# Shaping a nanobody against ribosomal silencing factor RsfS

A tryptophan on a β-strand marks this site on RsfS, a ribosomal silencing factor from a Planctomycetota bacterium. Acidic and hydrophobic side chains surround it, and the binder is a nanobody of 118 residues. All structures and binding outcomes here come from computation, not experiment.

Target sequence: MTSFSSRDLALHTVRLALDKGGEDVRLLQLPKGNGVADFVVIVSGRSDRNVHAIVQGIYSFCKQHHVPRMPVEGESGWMLVDCIDVIVHAFDEEKRALYDIEHLWPLARQIAYDKELKTLVDPDKAIAE

Starting nanobody: QVQLQESGGGLVQPGGSLRLSCAASGSIFGIGMMGWYRQVPGKERELVATITSRGLAMFADSARGRFTISRGNAKNTVYLQMNNLKPEDTAVYYCWSGEKGDDAEPTWGQGTQVTVSS

The two are predicted to dock like this:
């Protein structure tokens, strides 16, 4: 059992993707009972190395906080980290356009995360009191 | 070291169907993502479809709606069902697969020819 709700976990993955230089980050909430995940995060990396860094950063965060996760998977220009309730897909621009994976979940709700990120507590930083 | 065996290619008439299969073996850490690329001589290799270890399928635009991809994880086999084939689908189809884990590099199959002609 994680210490995060699936929504909070998803928001942390968005924050980490942005911190690692990810661009055009989309957060999708999947319909209940889909059998895949609660949330999908889609991010563009500026290079194959940046795609790798984004996924590695998220994997390491999940490992450090004992979040269940599958080993990373991928190919050049596309990698993913499957944290069970949240799946993060990182693409270079070519692969993201080619797959257009938002198309796969027409009933998903796109979450406007900007405000929620401002109040999200970073568990790796001590909070006085 | 992962090894891939592809099969199912051949000659088919326009509008016909083919089913490609690819079996992966030899993985120490488990088979991760699998998929298919295709290549027409003189052109770059083109993505067709992929499927994650949990069975999440993704398709390039050229394949969406006509092709399906499925996976038998217990057998480490992936299948590409190609329906309503057109002459422009003529290509060598390459299976690829990655191992699970950090820094795993994908392995490519030898390719299987698909020819769509009347």

Residues are numbered sequentially along each chain, without an antibody numbering scheme. Every trial edits the parent sequence, the best nanobody so far, and is compared with it.

## Trial 1: Met33 to Tyr, Arg54 to Tyr

Met33, in CDR1, packs against the target's Glu73, Gly74, Trp78 and Leu80, and its backbone hydrogen-bonds to Glu73. Arg54, in CDR2, forms a salt bridge with target Asp82 and hydrogen bonds to the backbone of target Val36 and Ile84.

Two tyrosines here are expected to reduce affinity. No reliable binding geometry emerges, and either the added bulk at 33 or the lost charge at 54 could be responsible.

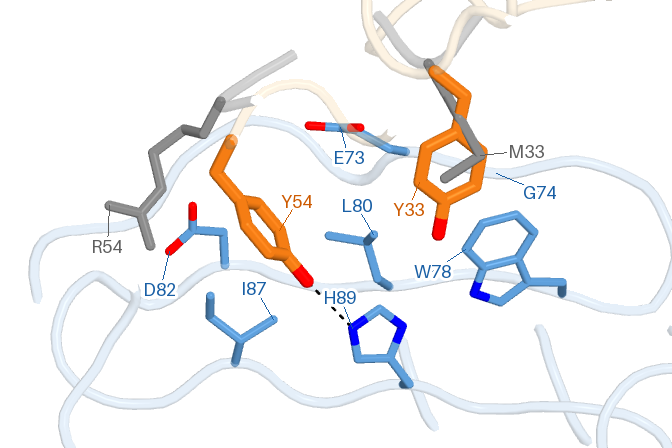
Met33 to Tyr and Arg54 to Tyr near target Glu73, Trp78, Leu80 and Asp82, with old side chains gray, new ones orange and target residues blue. In every panel, a dashed line is a polar contact in that particular model; the text counts only contacts that most of the models share.

## Trial 2: Gly32 to Ile, Phe59 to Met

Gly32 in CDR1 only grazes the target's Glu73, while Phe59 in CDR2 brushes its Leu98 and Tyr99. The pair is predicted to destabilize the complex, and the nanobody's placement becomes uncertain. Such light contacts explain little, although a branched residue might restrict a loop shape that glycine allows.

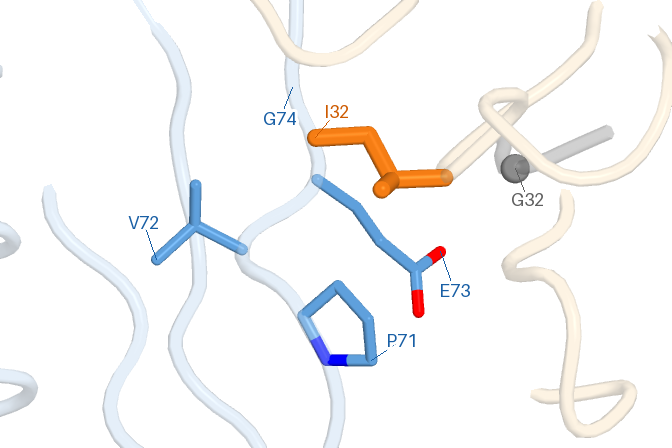
Gly32 to Ile, laid onto the parent's pose, beside target Pro71 through Gly74.

## Trial 3: Thr50 to Ile

Thr50 in CDR2 rests on the target's Trp78 and hydrogen-bonds to its Tyr99. Isoleucine is expected to leave affinity about the same, so the parent stays.

Ile50 keeps the tryptophan contact but has no hydroxyl for the hydrogen bond. The nanobody shifts: its Leu47, for example, trades target Tyr99 for Leu104, and its Tyr37 picks up Tyr99. Gains and losses may roughly cancel.

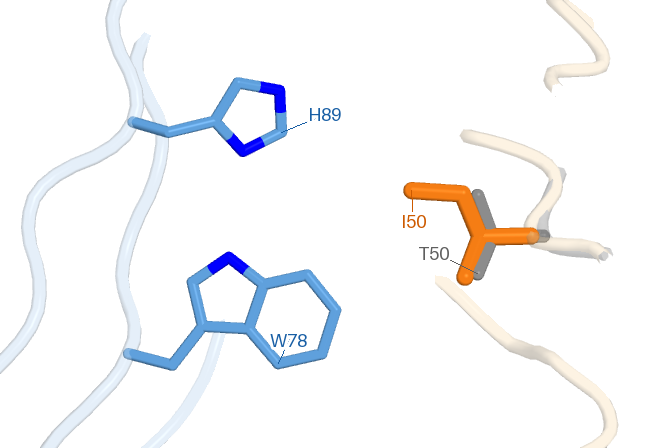
Thr50 to Ile near target Trp78 and His89, with the old binder laid onto the new pose.

## Trial 4: Met33 to Pro

Met33 lies across the target's Glu73, Gly74, Trp78 and Leu80. Proline is predicted to destabilize the complex and yields no dependable pose. Its short ring probably cannot cover the same surface, and may distort the backbone that bonds to Glu73.

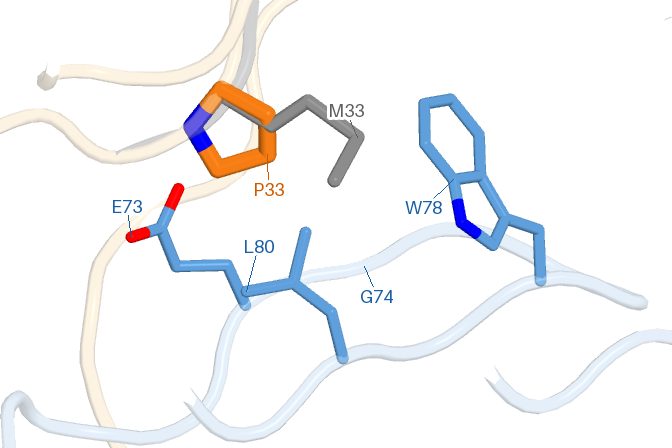
Met33 to Pro, laid onto the parent's pose, with target Glu73, Gly74, Trp78 and Leu80.

## Trial 5: Thr52 to Ile, Arg54 to Trp

In CDR2, Thr52 contacts the target's Leu80 and Arg54 pairs with its Asp82. Together the edits are expected to reduce affinity, with no clear binding mode. Tryptophan cannot form the salt bridge, though isoleucine may share the blame.

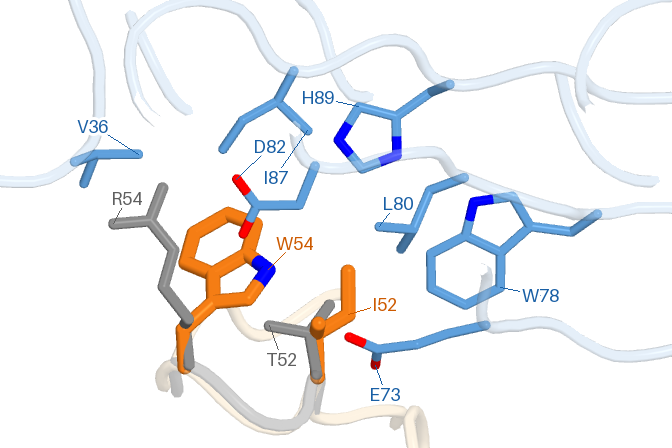
Thr52 to Ile and Arg54 to Trp, laid onto the parent's pose, near target Val36, Leu80 and Asp82.

## Trial 6: Arg54 to Met

Arg54 engages both the carboxylate of target Asp82 and the nearby target backbone. On its own, methionine is predicted to destabilize the complex, and the pose is uncertain. Because methionine is also long and flexible, the likely loss is arginine's charged, hydrogen-bonding tip.

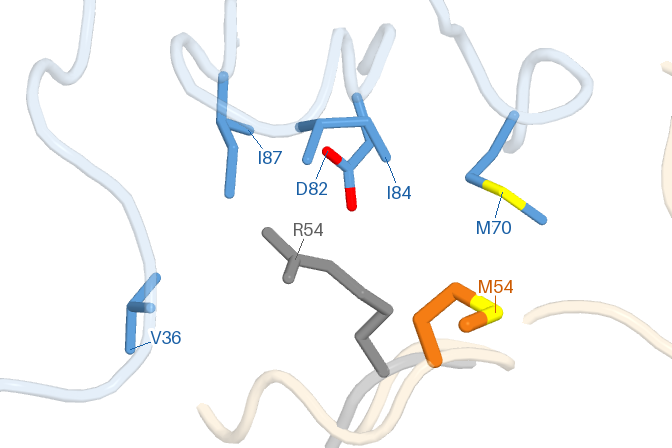
Arg54 to Met among target Val36, Met70, Asp82, Ile84 and Ile87.

## Trial 7: Arg54 to Met, Gly101 to Phe

The edit at the salt-bridging Arg54 returns alongside one at Gly101, a CDR3 residue that makes a backbone-to-backbone hydrogen bond with target Val72. Affinity is expected to be reduced, again without a trustworthy pose. Met54 is unfavorable alone, so little can be concluded about Phe101.

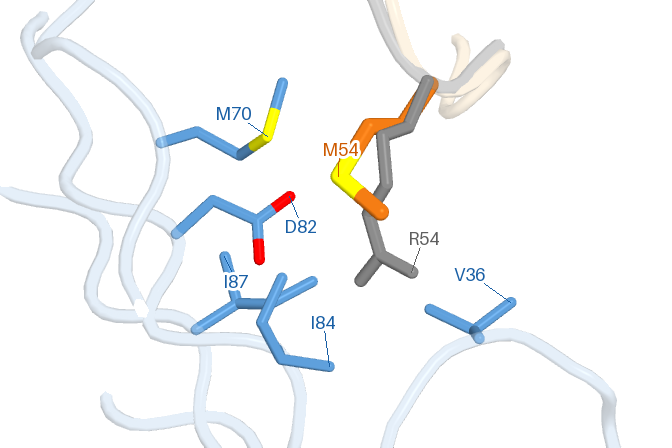
Arg54 to Met, laid onto the parent's pose, near target Val36, Asp82 and Ile84.

## Trial 8: Thr50 to Ser, Leu56 to Pro

Thr50 touches the target's Trp78 and Tyr99, and Leu56, also in CDR2, leans on its Val36. This combination is predicted to destabilize the complex. With no settled pose, the cause is open: both edits trim nonpolar surface, and proline could also bend the loop.

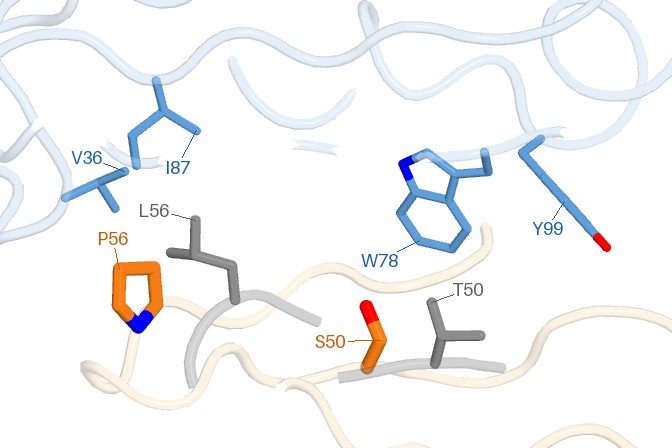
Thr50 to Ser and Leu56 to Pro near target Val36, Trp78 and Tyr99.

## Trial 9: Ala57 to Pro, Phe59 to Tyr

These CDR2 residues sit at the interface's rim, Ala57 skimming target Leu104 and Phe59 skimming target Leu98 and Tyr99. Little change in affinity is expected, and the parent is retained. That fits their marginal contacts, but the variant's pose is too uncertain to interpret.

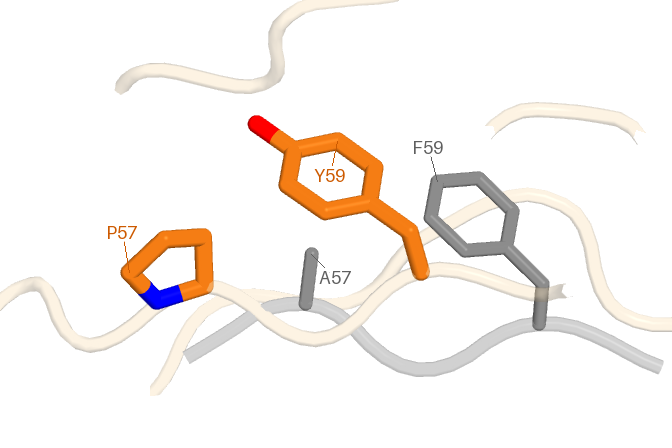
Ala57 to Pro and Phe59 to Tyr, with no target residue close enough to draw.

## Trial 10: Gly32 to Gln, Asp102 to His

Gly32 makes only glancing contact with the target's Glu73, as does Asp102 of CDR3 with its Gln56. The two edits are expected to reduce affinity and leave the binding geometry unresolved. Both variants that replace Gly32 fare worse, hinting that glycine matters, but neither isolates it.

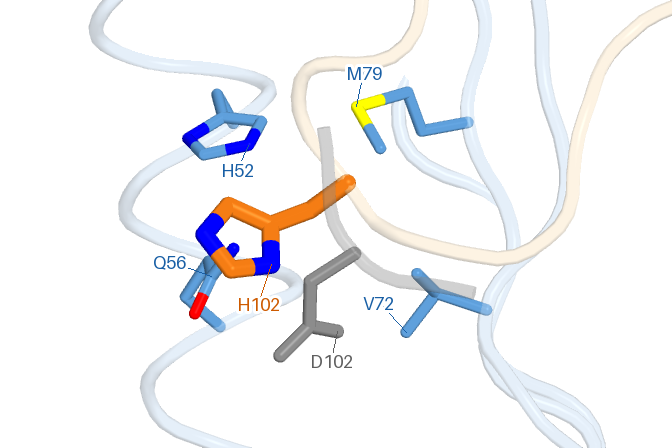
Asp102 to His, laid onto the parent's pose, near target His52, Gln56, Val72 and Met79.

## Trial 11: Asp102 to Glu

Asp102 just reaches the target's Gln56. Glutamate is predicted to leave the stability of the complex essentially unchanged, and it is not adopted. The longer side chain now lies against Gln56, but this peripheral contact apparently adds little.

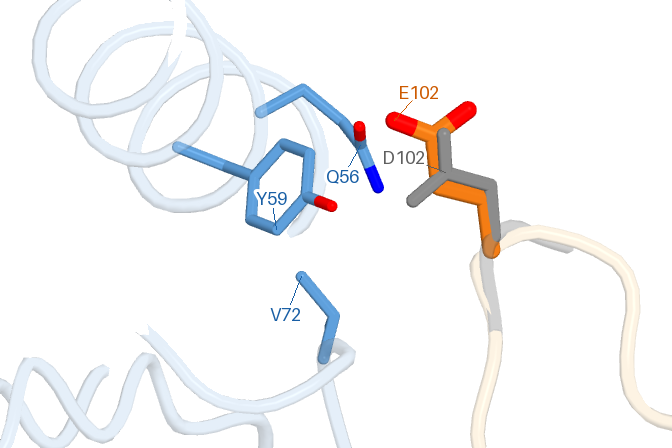
Asp102 to Glu beside target Gln56, Tyr59 and Val72.

## Trial 12: Lys100 to Phe, Gly101 to Asn

In CDR3, Lys100 lies against the target's Pro71, and Gly101 bonds to the backbone of its Val72. The edits are expected to enhance affinity, and both enter the parent sequence.

Phe100 contacts Glu73 as well as Pro71, while Asn101 preserves the backbone bond. An aromatic ring is a plausible partner for proline's nonpolar face, although the two contributions cannot be separated.

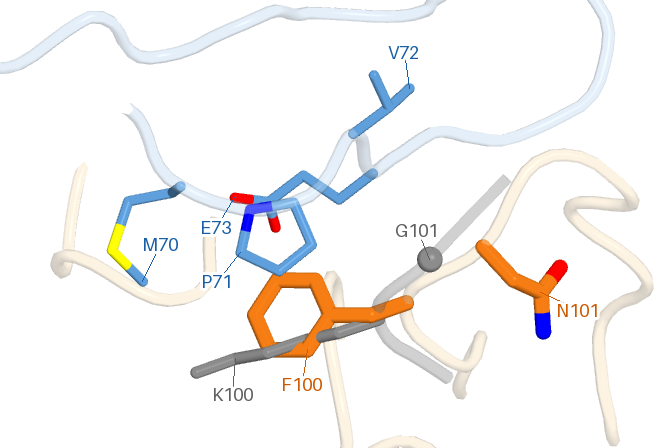
Lys100 to Phe and Gly101 to Asn along target Met70 through Glu73.

## Trial 13: Ser53 to Tyr

Ser53 in CDR2 hydrogen-bonds to the target's Glu73 through both backbone and side chain. Tyrosine is predicted to stabilize the complex and is carried forward.

Tyr53 gives up the side-chain bond, keeps the backbone one and packs against target Met70. Elsewhere, the nanobody's Met33 reaches target Glu75, and its Asn101 adds a hydrogen bond to the backbone of target Val72. The added contacts seem to outweigh the lost bond.

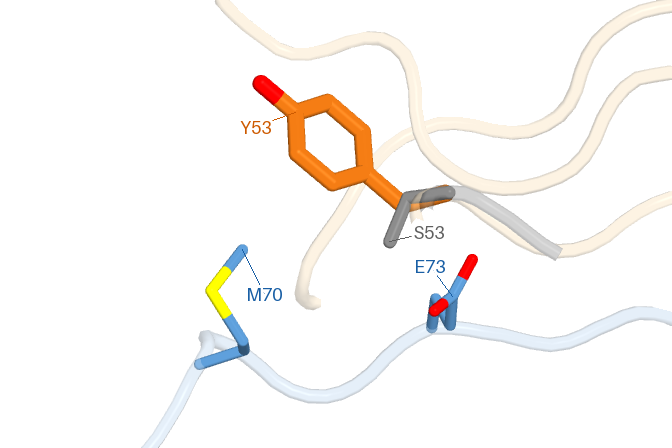
Ser53 to Tyr beside target Met70 and Glu73.

## Trial 14: Thr50 to Val, Ala57 to Arg

Thr50 contacts the target's Trp78 and Tyr99, whereas Ala57 scarcely meets its Leu104. Reduced affinity is expected from this pair.

Val50 stays on Trp78 without bonding to Tyr99, and Arg57 gains nothing. The contacts that Met33 and Asn101 acquired in trial 13 also disappear. Since Ile50 was tolerated in an earlier parent, the missing hydroxyl may not be the whole explanation.

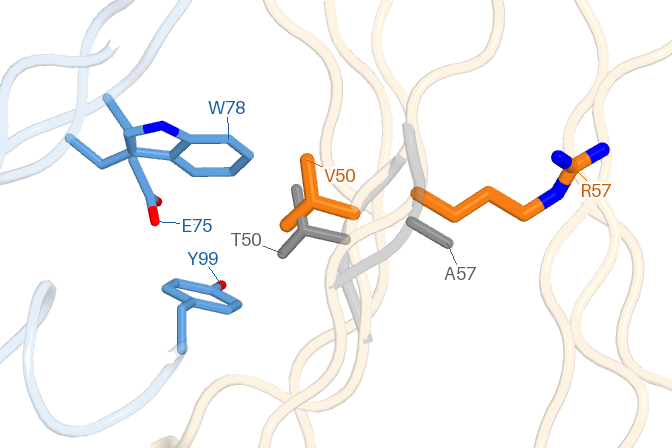
Thr50 to Val and Ala57 to Arg, with target Glu75, Trp78 and Tyr99.

## Trial 15: Met33 to His

Met33 now spans the target's Glu73, Gly74, Glu75, Trp78 and Leu80. Histidine is predicted to destabilize the complex severely, leaving no credible pose. Considered with proline and tyrosine, this suggests that a flexible, nonpolar chain fits here better than a ring.

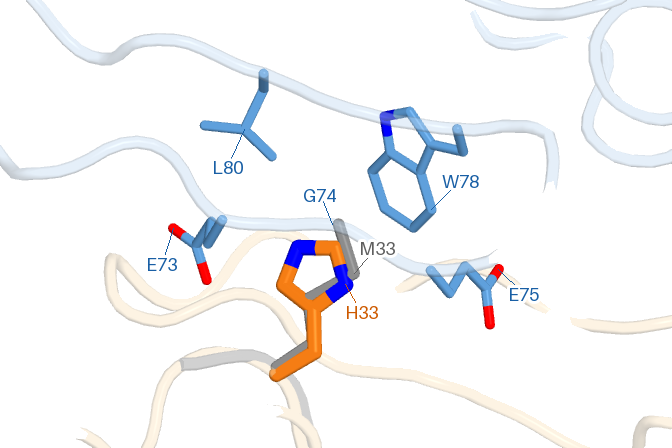
Met33 to His, laid onto the parent's pose, against target Glu73 through Glu75, Trp78 and Leu80.

## Trial 16: Ala57 to Gly, Pro106 to Ser

Ala57 is at the fringe of the target's Leu104, and Pro106 in CDR3 has no lasting target contact. The edits are expected to enhance affinity, and both are kept.

Neither new residue touches the target consistently. The nanobody's Thr50, however, loses its bond to target Tyr99 and settles against target Glu75. Added loop flexibility may permit a better fit, but the contacts do not establish why.

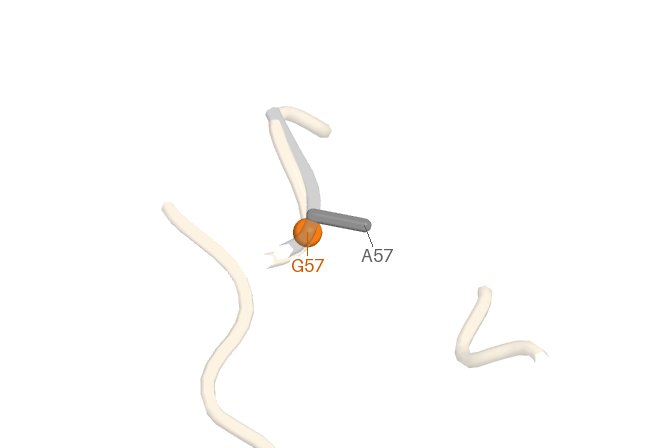
Ala57 to Gly, with no target residue close enough to draw.

## The resulting nanobody

The best design carries Ser53 to Tyr, Ala57 to Gly, Lys100 to Phe, Gly101 to Asn and Pro106 to Ser. Its interface is modelled with confidence, and it is expected to have greatly enhanced affinity over the starting nanobody.

Final sequence: QVQLQESGGGLVQPGGSLRLSCAASGSIFGIGMMGWYRQVPGKERELVATITYRGLGMFADSARGRFTISRGNAKNTVYLQMNNLKPEDTAVYYCWSGEFNDDAESTWGQGTQVTVSS

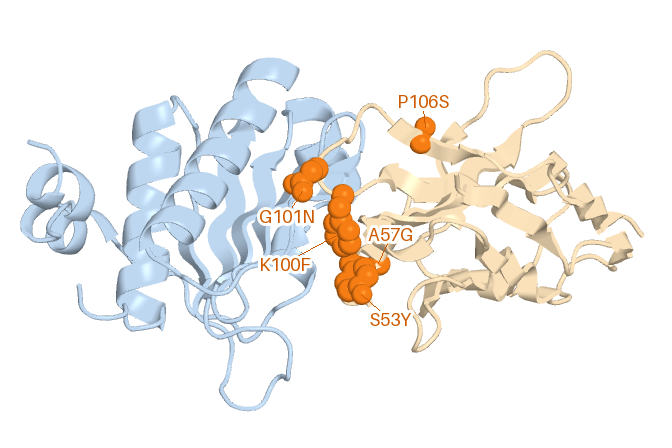
The final complex, with the target pale blue, the binder pale orange and side chains that differ from the start as orange spheres.

## What this target wants from a binder

The predictions favor nonpolar cover for the target's Trp78, supplied by the nanobody's Met33, Thr50, Thr52 and Met58. Met33 appears especially hard to replace, and Thr50 also hydrogen-bonds to target Glu75 in the final model. Position 54 is best served by arginine, which pairs with target Asp82.

Along the target's Met70 to Glu73 stretch, the models favor tyrosine at binder position 53 and phenylalanine at 100, the latter tested only with Asn101. Backbone hydrogen bonds persist throughout the improvements, from binder residues 33 and 53 to target Glu73 and from 101 to target Val72.

The predictions argue against proline or histidine at 33 and against removing the charge at 54. More tentatively, they discourage replacing Gly32 or enlarging position 57 to arginine, edits seen only in pairs.